# Nanobody substitutions against a Flavobacteriaceae STAS domain-containing protein

The site on this STAS domain-containing protein from Flavobacteriaceae posed a mixed chemical problem. A phenylalanine and several alanines shared a helical surface with acidic side chains, so a binder had to cover nonpolar groups while accommodating the charges beside them.

Target sequence: MTLEIRNDNNYFKLKGILNKRNLAFFKAEIDAVFETFNTITLNIEDLVGIDRHGVKAISELQNQALANNKRLSVIGLGNNKVYSSFKAAEKVA

Starting nanobody: DVQLQASGGGSVQAGGSLRLSCVASQNIISTYVLGWYRQVPGSQRERVALIDDDLANYAGSVEGRFTISRDNAKNSIYLQMNNLKPEDSAVYYCRATGDGRYWGQGTQVTVSS

A model of the two together, with the target as the first chain:
Amino acid sequence: MTLEIRNDNNYFKLKGILNKRNLAFFKAEIDAVFETFNTITLNIEDLVGIDRHGVKAISELQNQALANNKRLSVIGLGNNKVYSSFKAAEKVA
Amino acid sequence: DVQLQASGGGSVQAGGSLRLSCVASQNIISTYVLGWYRQVPGSQRERVALIDDDLANYAGSVEGRFTISRDNAKNSIYLQMNNLKPEDSAVYYCRATGDGRYWGQGTQVTVSS
């Protein structure tokens, strides 16, 4: 299963799986949108999976945004599968 | 400093094809994510296609019609655009993202009805 990125201006919705194989596409697109917008909303409600590399990538992008007076906000954490993986990676990190 | 040079734009009727080229001044295509974005006046640039190594990612509006590819020996990437529609009319920009961030100059694509 692959990653599908749907975006409209500064709103992003991810479908499928965010993993080590497709991180580069995700990071590149976030980077490009931050050239025009100071805030991005990332909706992960439709992700069916995320590995530790994907969770780390989201966290790193959030920290990098804050360091540049920008903000990456994540919504859709009500998806228990994705939420649990996200919280588990935070504890290990 | 990396320079990107896009070319291959032009005018074509709907249903037609064009092939865009982007040449990098340095050998970066094996270590950077490269791709194509497009922009119509008054709108933001939007992703069309990205390539990282042999993997590609497409915007939904162009999937099945456009194909991104690369030629490492020529430091080039390409965008084959088939079954063009008037809504594909835009200035197309190539982009490279890695340790740095670089945009090429635009090349105009115009698709008439």

All structures and binding outcomes were computed, and none rested on experimental measurement. Residues were numbered sequentially along each chain, without an antibody numbering scheme.

## Step 1: N57R

The N57R variant was predicted to bind less tightly than the starting design. Asn57, in the binder's CDR2, had rested against target Phe25. The variant could not be placed reliably, but a long, charged side chain may have been a poor neighbour for that ring.

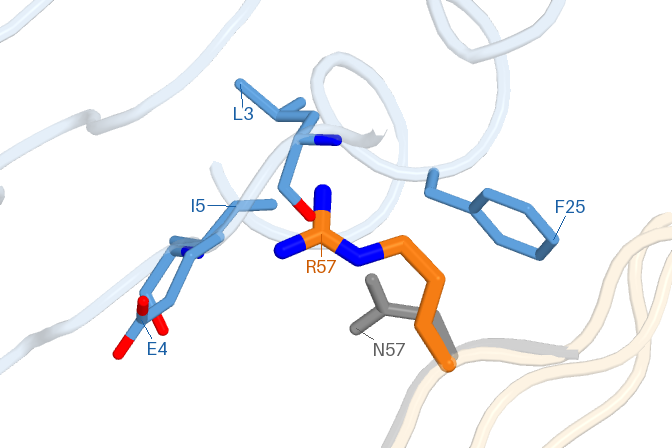
N57R is overlaid on the earlier pose near target Leu3, Ile5 and Phe25, with the old side chain gray, the new one orange and target residues blue. The close-ups each come from a single predicted structure, whose polar contacts are dashed; the text follows the consensus of the predictions, so the two can differ.

## Step 2: L55I+R101K

L55I+R101K probably impaired binding, according to the prediction. Binder Leu55 had contacted target Phe25, and Arg101 in CDR3 had formed a salt bridge with target Asp31. Both substitutions preserved chemical class, yet no dependable binding geometry emerged.

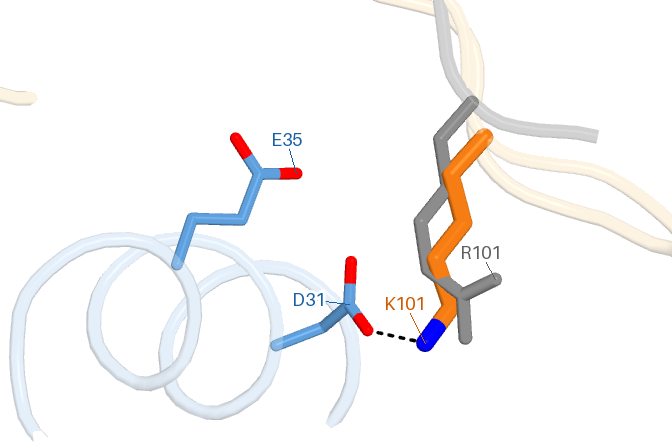
R101K is shown with target Asp31 and Glu35.

## Step 3: I51V+A56M+N57W

The computed affinity of I51V+A56M+N57W came out behind that of the starting design. Binder Ile51 and Ala56 had only grazed target Phe25, whereas Asn57 lay against it. Added bulk might have crowded CDR2, although the variant's placement was too uncertain to show this.

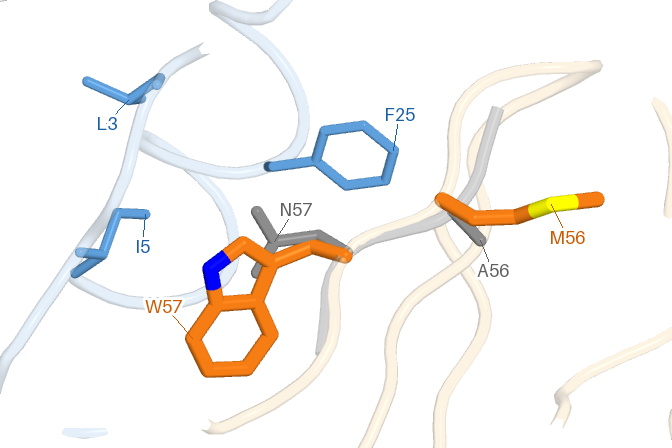
N57W and A56M are overlaid on the earlier pose near target Leu3, Ile5 and Phe25.

## Step 4: D52V+R101V

With D52V+R101V, predicted binding went down. Binder Asp52 had contacted target Phe25, and Arg101 had paired with target Asp31. Valine could not preserve that salt bridge, but without a reliable model of the complex the cause remained open.

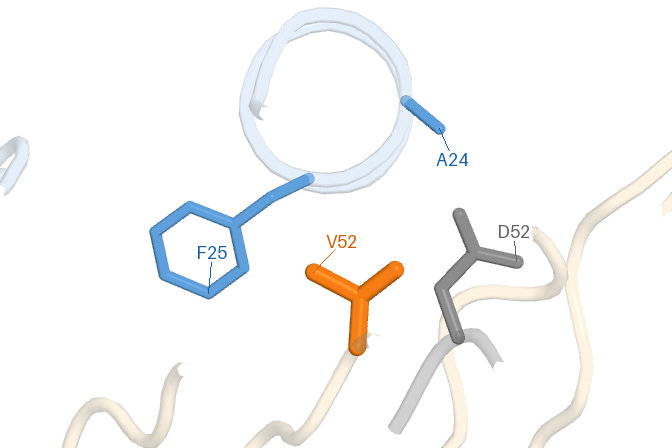
D52V is shown with target Ala24 and Phe25.

## Step 5: L55I

The L55I variant was expected to bind less tightly than the starting design. Binder Leu55 had leaned on target Phe25, and its isomer gave no convincing pose. Hydrophobicity alone thus seemed insufficient, perhaps because branching next to the backbone suited this loop poorly.

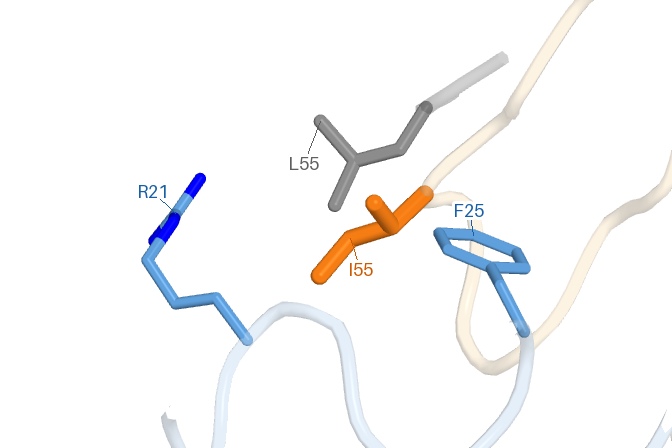
L55I is shown with target Arg21 and Phe25.

## Step 6: L55F+R95S

L55F+R95S was predicted to impair binding. It enlarged a binder side chain adjoining target Phe25 and removed CDR3 Arg95, which had contacted target Ala32 and formed salt bridges with Asp31 and Glu35. The new contacts could not be established, and the starting design remained the best design so far.

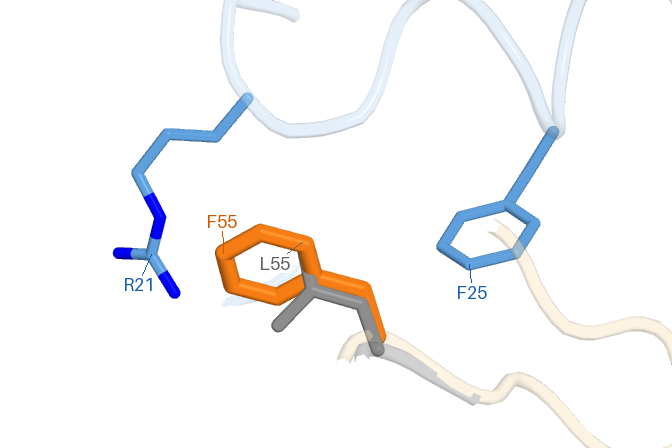
L55F is overlaid on the earlier pose near target Arg21 and Phe25.

## Step 7: N57M

The modelled affinity of N57M came out ahead of that of the starting design. Binder Met57 kept the contact with target Phe25 and also reached Ile5 on a target strand. Elsewhere, binder Val33 gained contact with Phe25 and binder Gln44 formed a hydrogen bond to the backbone of target Asn9, while binder Tyr37 lost its hydrogen bond to target Glu29.

A flexible, nonpolar chain plausibly spanned the gap between helix and strand better than short asparagine, charged arginine or bulky tryptophan. N57M was carried forward.

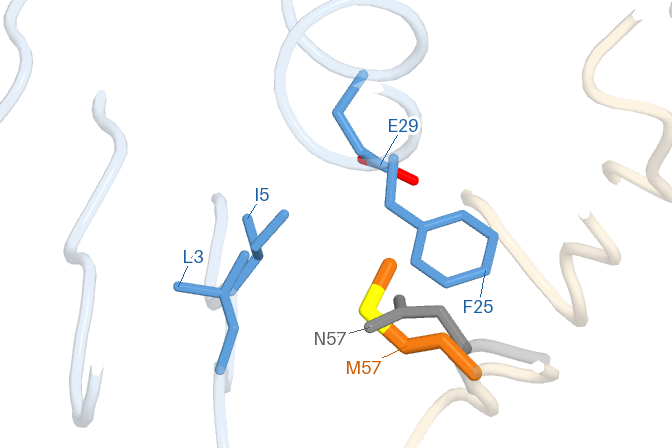
N57M is shown with target Leu3, Ile5, Phe25 and Glu29.

## Step 8: D52Y+L55E+A56T

With D52Y+L55E+A56T, predicted binding went up. Binder Tyr52 covered target Ala24 as well as the Phe25 that aspartate had contacted. Binder Glu55 lay against target Arg21 and Phe25, as leucine had in the preceding design, and added a salt bridge with Arg21. Thr56, like alanine, scarcely reached Phe25.

Broader aromatic packing and charge pairing were both plausible contributors, but their effects were not separated. All three substitutions were retained.

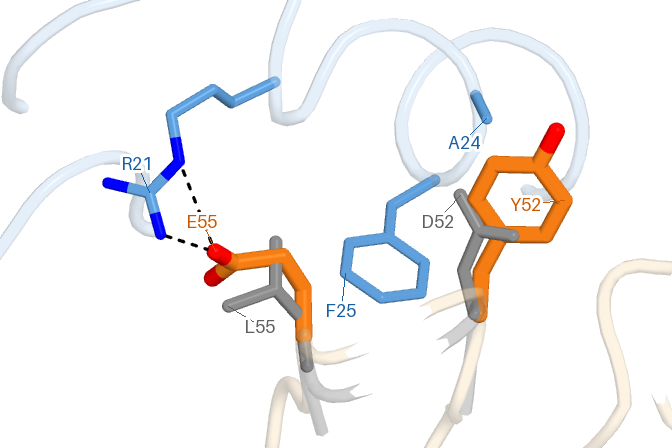
L55E and D52Y are shown with target Arg21, Ala24 and Phe25.

## Step 9: R95L+R101L

The R95L+R101L variant was predicted to bind far more tightly than the best design so far. The binder gave up the salt bridges from Arg95 to target Asp31 and Glu35, and from Arg101 to Asp31. Leu95 made no persistent target contact, whereas Leu101 lay across target Asp31, Ala32 and Glu35. Binder Thr97 also gained contact with target Ala28.

Salt bridges must repay the cost of stripping water from their charges, and nonpolar packing along this helix may have offered a better balance. Neither substitution could be credited alone, and both were carried forward.

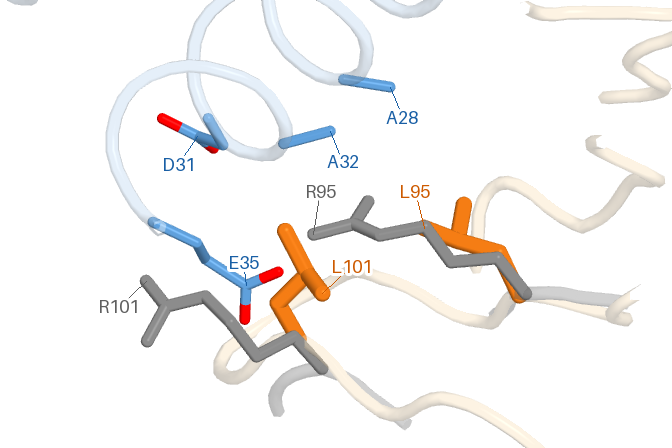
R101L and R95L are shown with target Ala28, Asp31, Ala32 and Glu35.

## Step 10: L50I+E55W

L50I+E55W was predicted to impair binding severely. Binder Leu50 and Glu55 had both contacted target Phe25, and tryptophan could not replace the glutamate's salt bridge with target Arg21. Lost charge or altered shape could have been responsible, but no trustworthy pose was obtained.

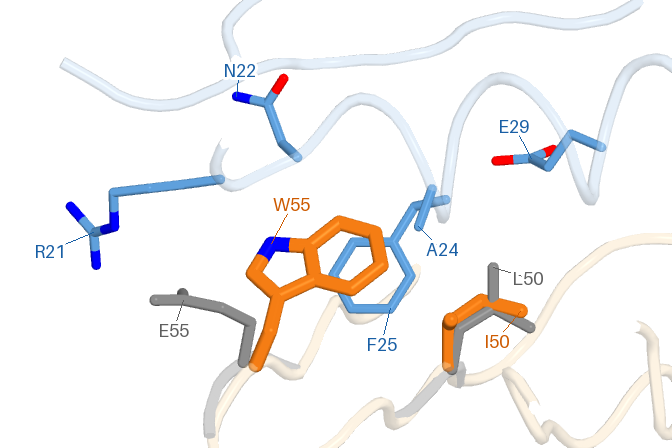
E55W and L50I are overlaid on the earlier pose near target Arg21, Ala24, Phe25 and Glu29.

## Step 11: Y52D+E55G

The computed affinity of Y52D+E55G came out far behind that of the best design so far. Binder Asp52 still met target Phe25 but no longer covered Ala24. Gly55 lost the packing and salt bridge with target Arg21 and only brushed Phe25, while binder Leu101 lost contact with target Ala32. The decline occurred with Thr56 still present, which supported a joint role for Tyr52 and Glu55.

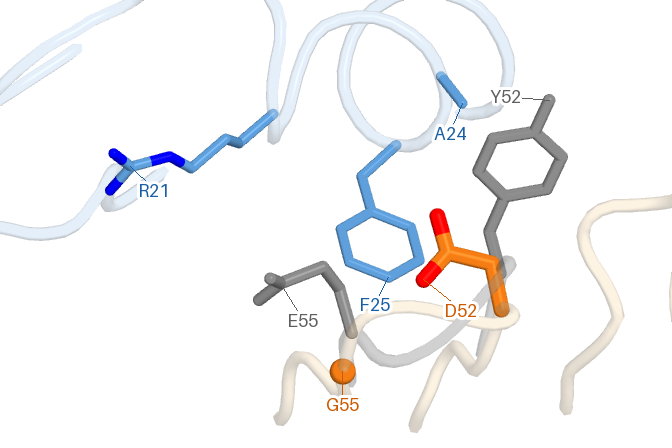
Y52D and E55G are shown with target Arg21, Ala24 and Phe25.

## Step 12: L50T+Y52R

With L50T+Y52R, modelled binding fell sharply. Binder Thr50 still contacted target Phe25, and Arg52 still reached Ala24 and Phe25. Target Ala32 gained contact with binder Tyr37 but lost it with Leu101, and binder Gln44 lost a hydrogen bond to target Asn7. These shifts did not clearly explain so large a decline; more polar side chains may have made a poorer cover for the nonpolar patch.

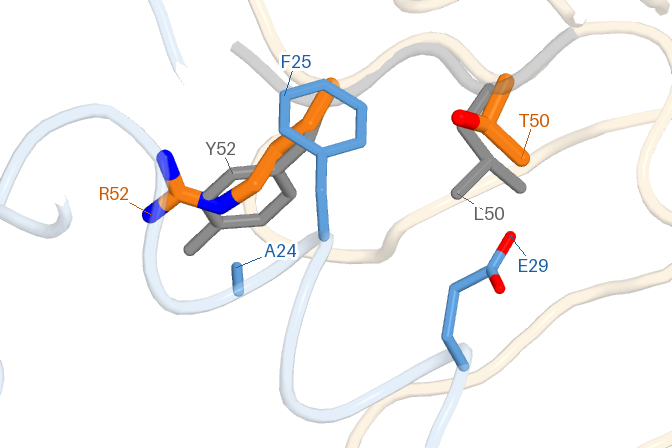
Y52R and L50T are shown with target Ala24, Phe25 and Glu29.

## Step 13: V33Y

The V33Y variant was predicted to bind far less tightly than the best design so far. Val33, in the binder's CDR1, had nestled against target Ala24, Phe25 and Ala28, and the variant had no well-defined pose. Alanines allow close approach to a helix, so there was probably too little room for tyrosine.

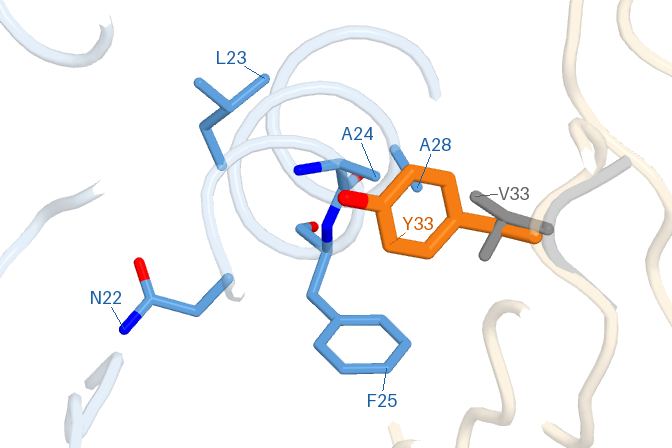
V33Y is overlaid on the earlier pose near target Ala24, Phe25 and Ala28.

## Step 14: L50Y+E55Q

L50Y+E55Q was expected to impair binding greatly. Binder Tyr50 extended beyond target Phe25 to Ala28 and Glu29, hydrogen-bonding to the Glu29 backbone. Gln55 stayed against target Arg21 and Phe25 but exchanged the salt bridge for a hydrogen bond to the Arg21 backbone. Binder Asp54 paired with Arg21 instead, and binder Met57 lost contact with target Leu3.

The added contacts did not account for the result. The larger ring may have displaced CDR2, or the replacement salt bridge may have been less favorable.

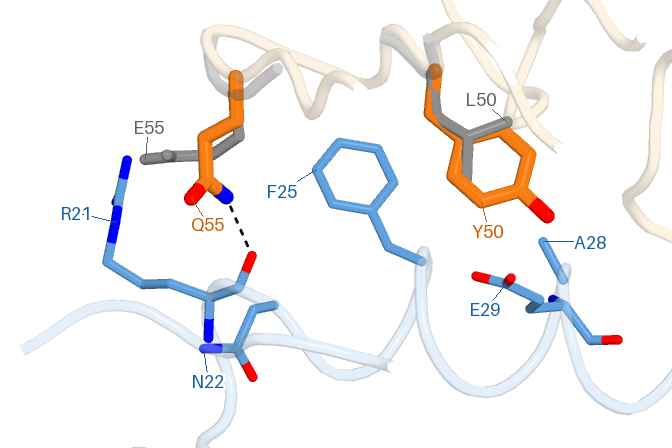
L50Y and E55Q are shown with target Arg21, Phe25, Ala28 and Glu29.

## Step 15: Y52V+L101F

The predicted affinity of Y52V+L101F came out far behind that of the best design so far. Valine shortened the binder side chain that had covered target Ala24 and Phe25, and phenylalanine enlarged the one along target Asp31, Ala32 and Glu35. Either could have spoiled the fit, and the complex was too uncertain to distinguish them.

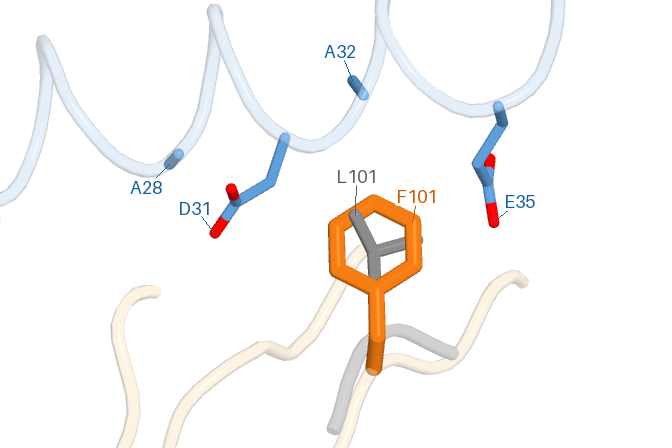
L101F is overlaid on the earlier pose near target Ala28, Asp31, Ala32 and Glu35.

## Step 16: L50F+L101V

With L50F+L101V, computed binding went down. Binder Phe50 kept target Phe25 and additionally reached Ala28 and Glu29. Binder Val101 retained target Asp31 and Glu35 but lost Ala32. Excess bulk at position 50, insufficient reach at 101, or both could have explained the decline, and the pair was not retained.

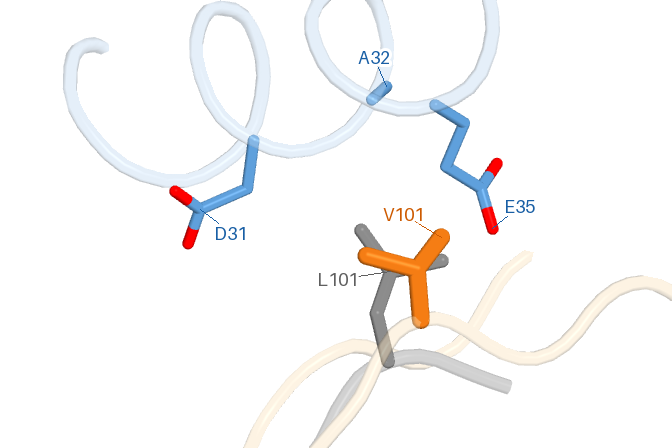
L101V is shown with target Asp31, Ala32 and Glu35.

## The resulting design and the preferences of the site

The best design overall arose in step 9 and carried D52Y+L55E+A56T+N57M+R95L+R101L. It was predicted to bind far better than the starting nanobody, with a confidently modelled interface.

Final sequence: DVQLQASGGGSVQAGGSLRLSCVASQNIISTYVLGWYRQVPGSQRERVALIYDDETMYAGSVEGRFTISRDNAKNSIYLQMNNLKPEDSAVYYCLATGDGLYWGQGTQVTVSS

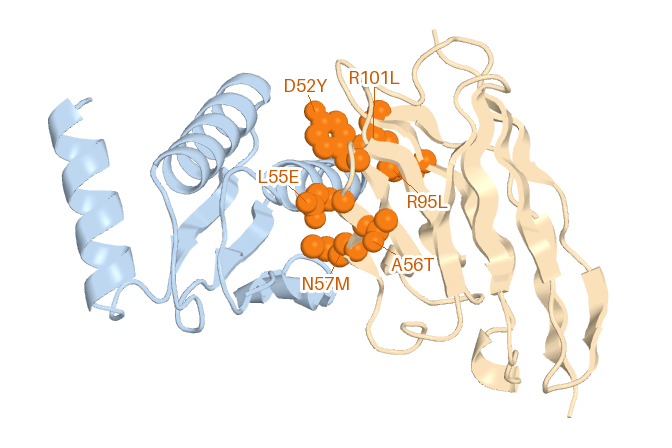
The whole final complex is shown with the target pale blue, the binder pale orange and the side chains that differ from the start as orange spheres.

The predictions favored a closely fitted, largely nonpolar surround for target Phe25. On the binder, this meant a small valine at 33, leucine at 50, an aromatic tyrosine at 52 that also covered target Ala24, and a flexible methionine at 57 reaching target Leu3 and Ile5. Further along the helix, they favored leucines over arginines at binder positions 95 and 101, with Leu101 covering target Ala32 and its acidic neighbours.

Polar interactions completed the favored interface. Binder Glu55 paired with target Arg21. In the framework, which was never varied, Gln44 bonded to target Asn7 and Asn9, Arg47 to target Glu29 and the Ile5 backbone, and Trp103 to target Glu35.

Single substitutions argued against tyrosine at binder position 33, isoleucine at 55 and arginine at 57. Combined substitutions argued, less decisively, against replacing Leu50 or Tyr52, removing the charge at 55, or resizing Leu101. Overall, the predictions favored side chains matched to the local space and polarity over those that merely added contacts or salt bridges.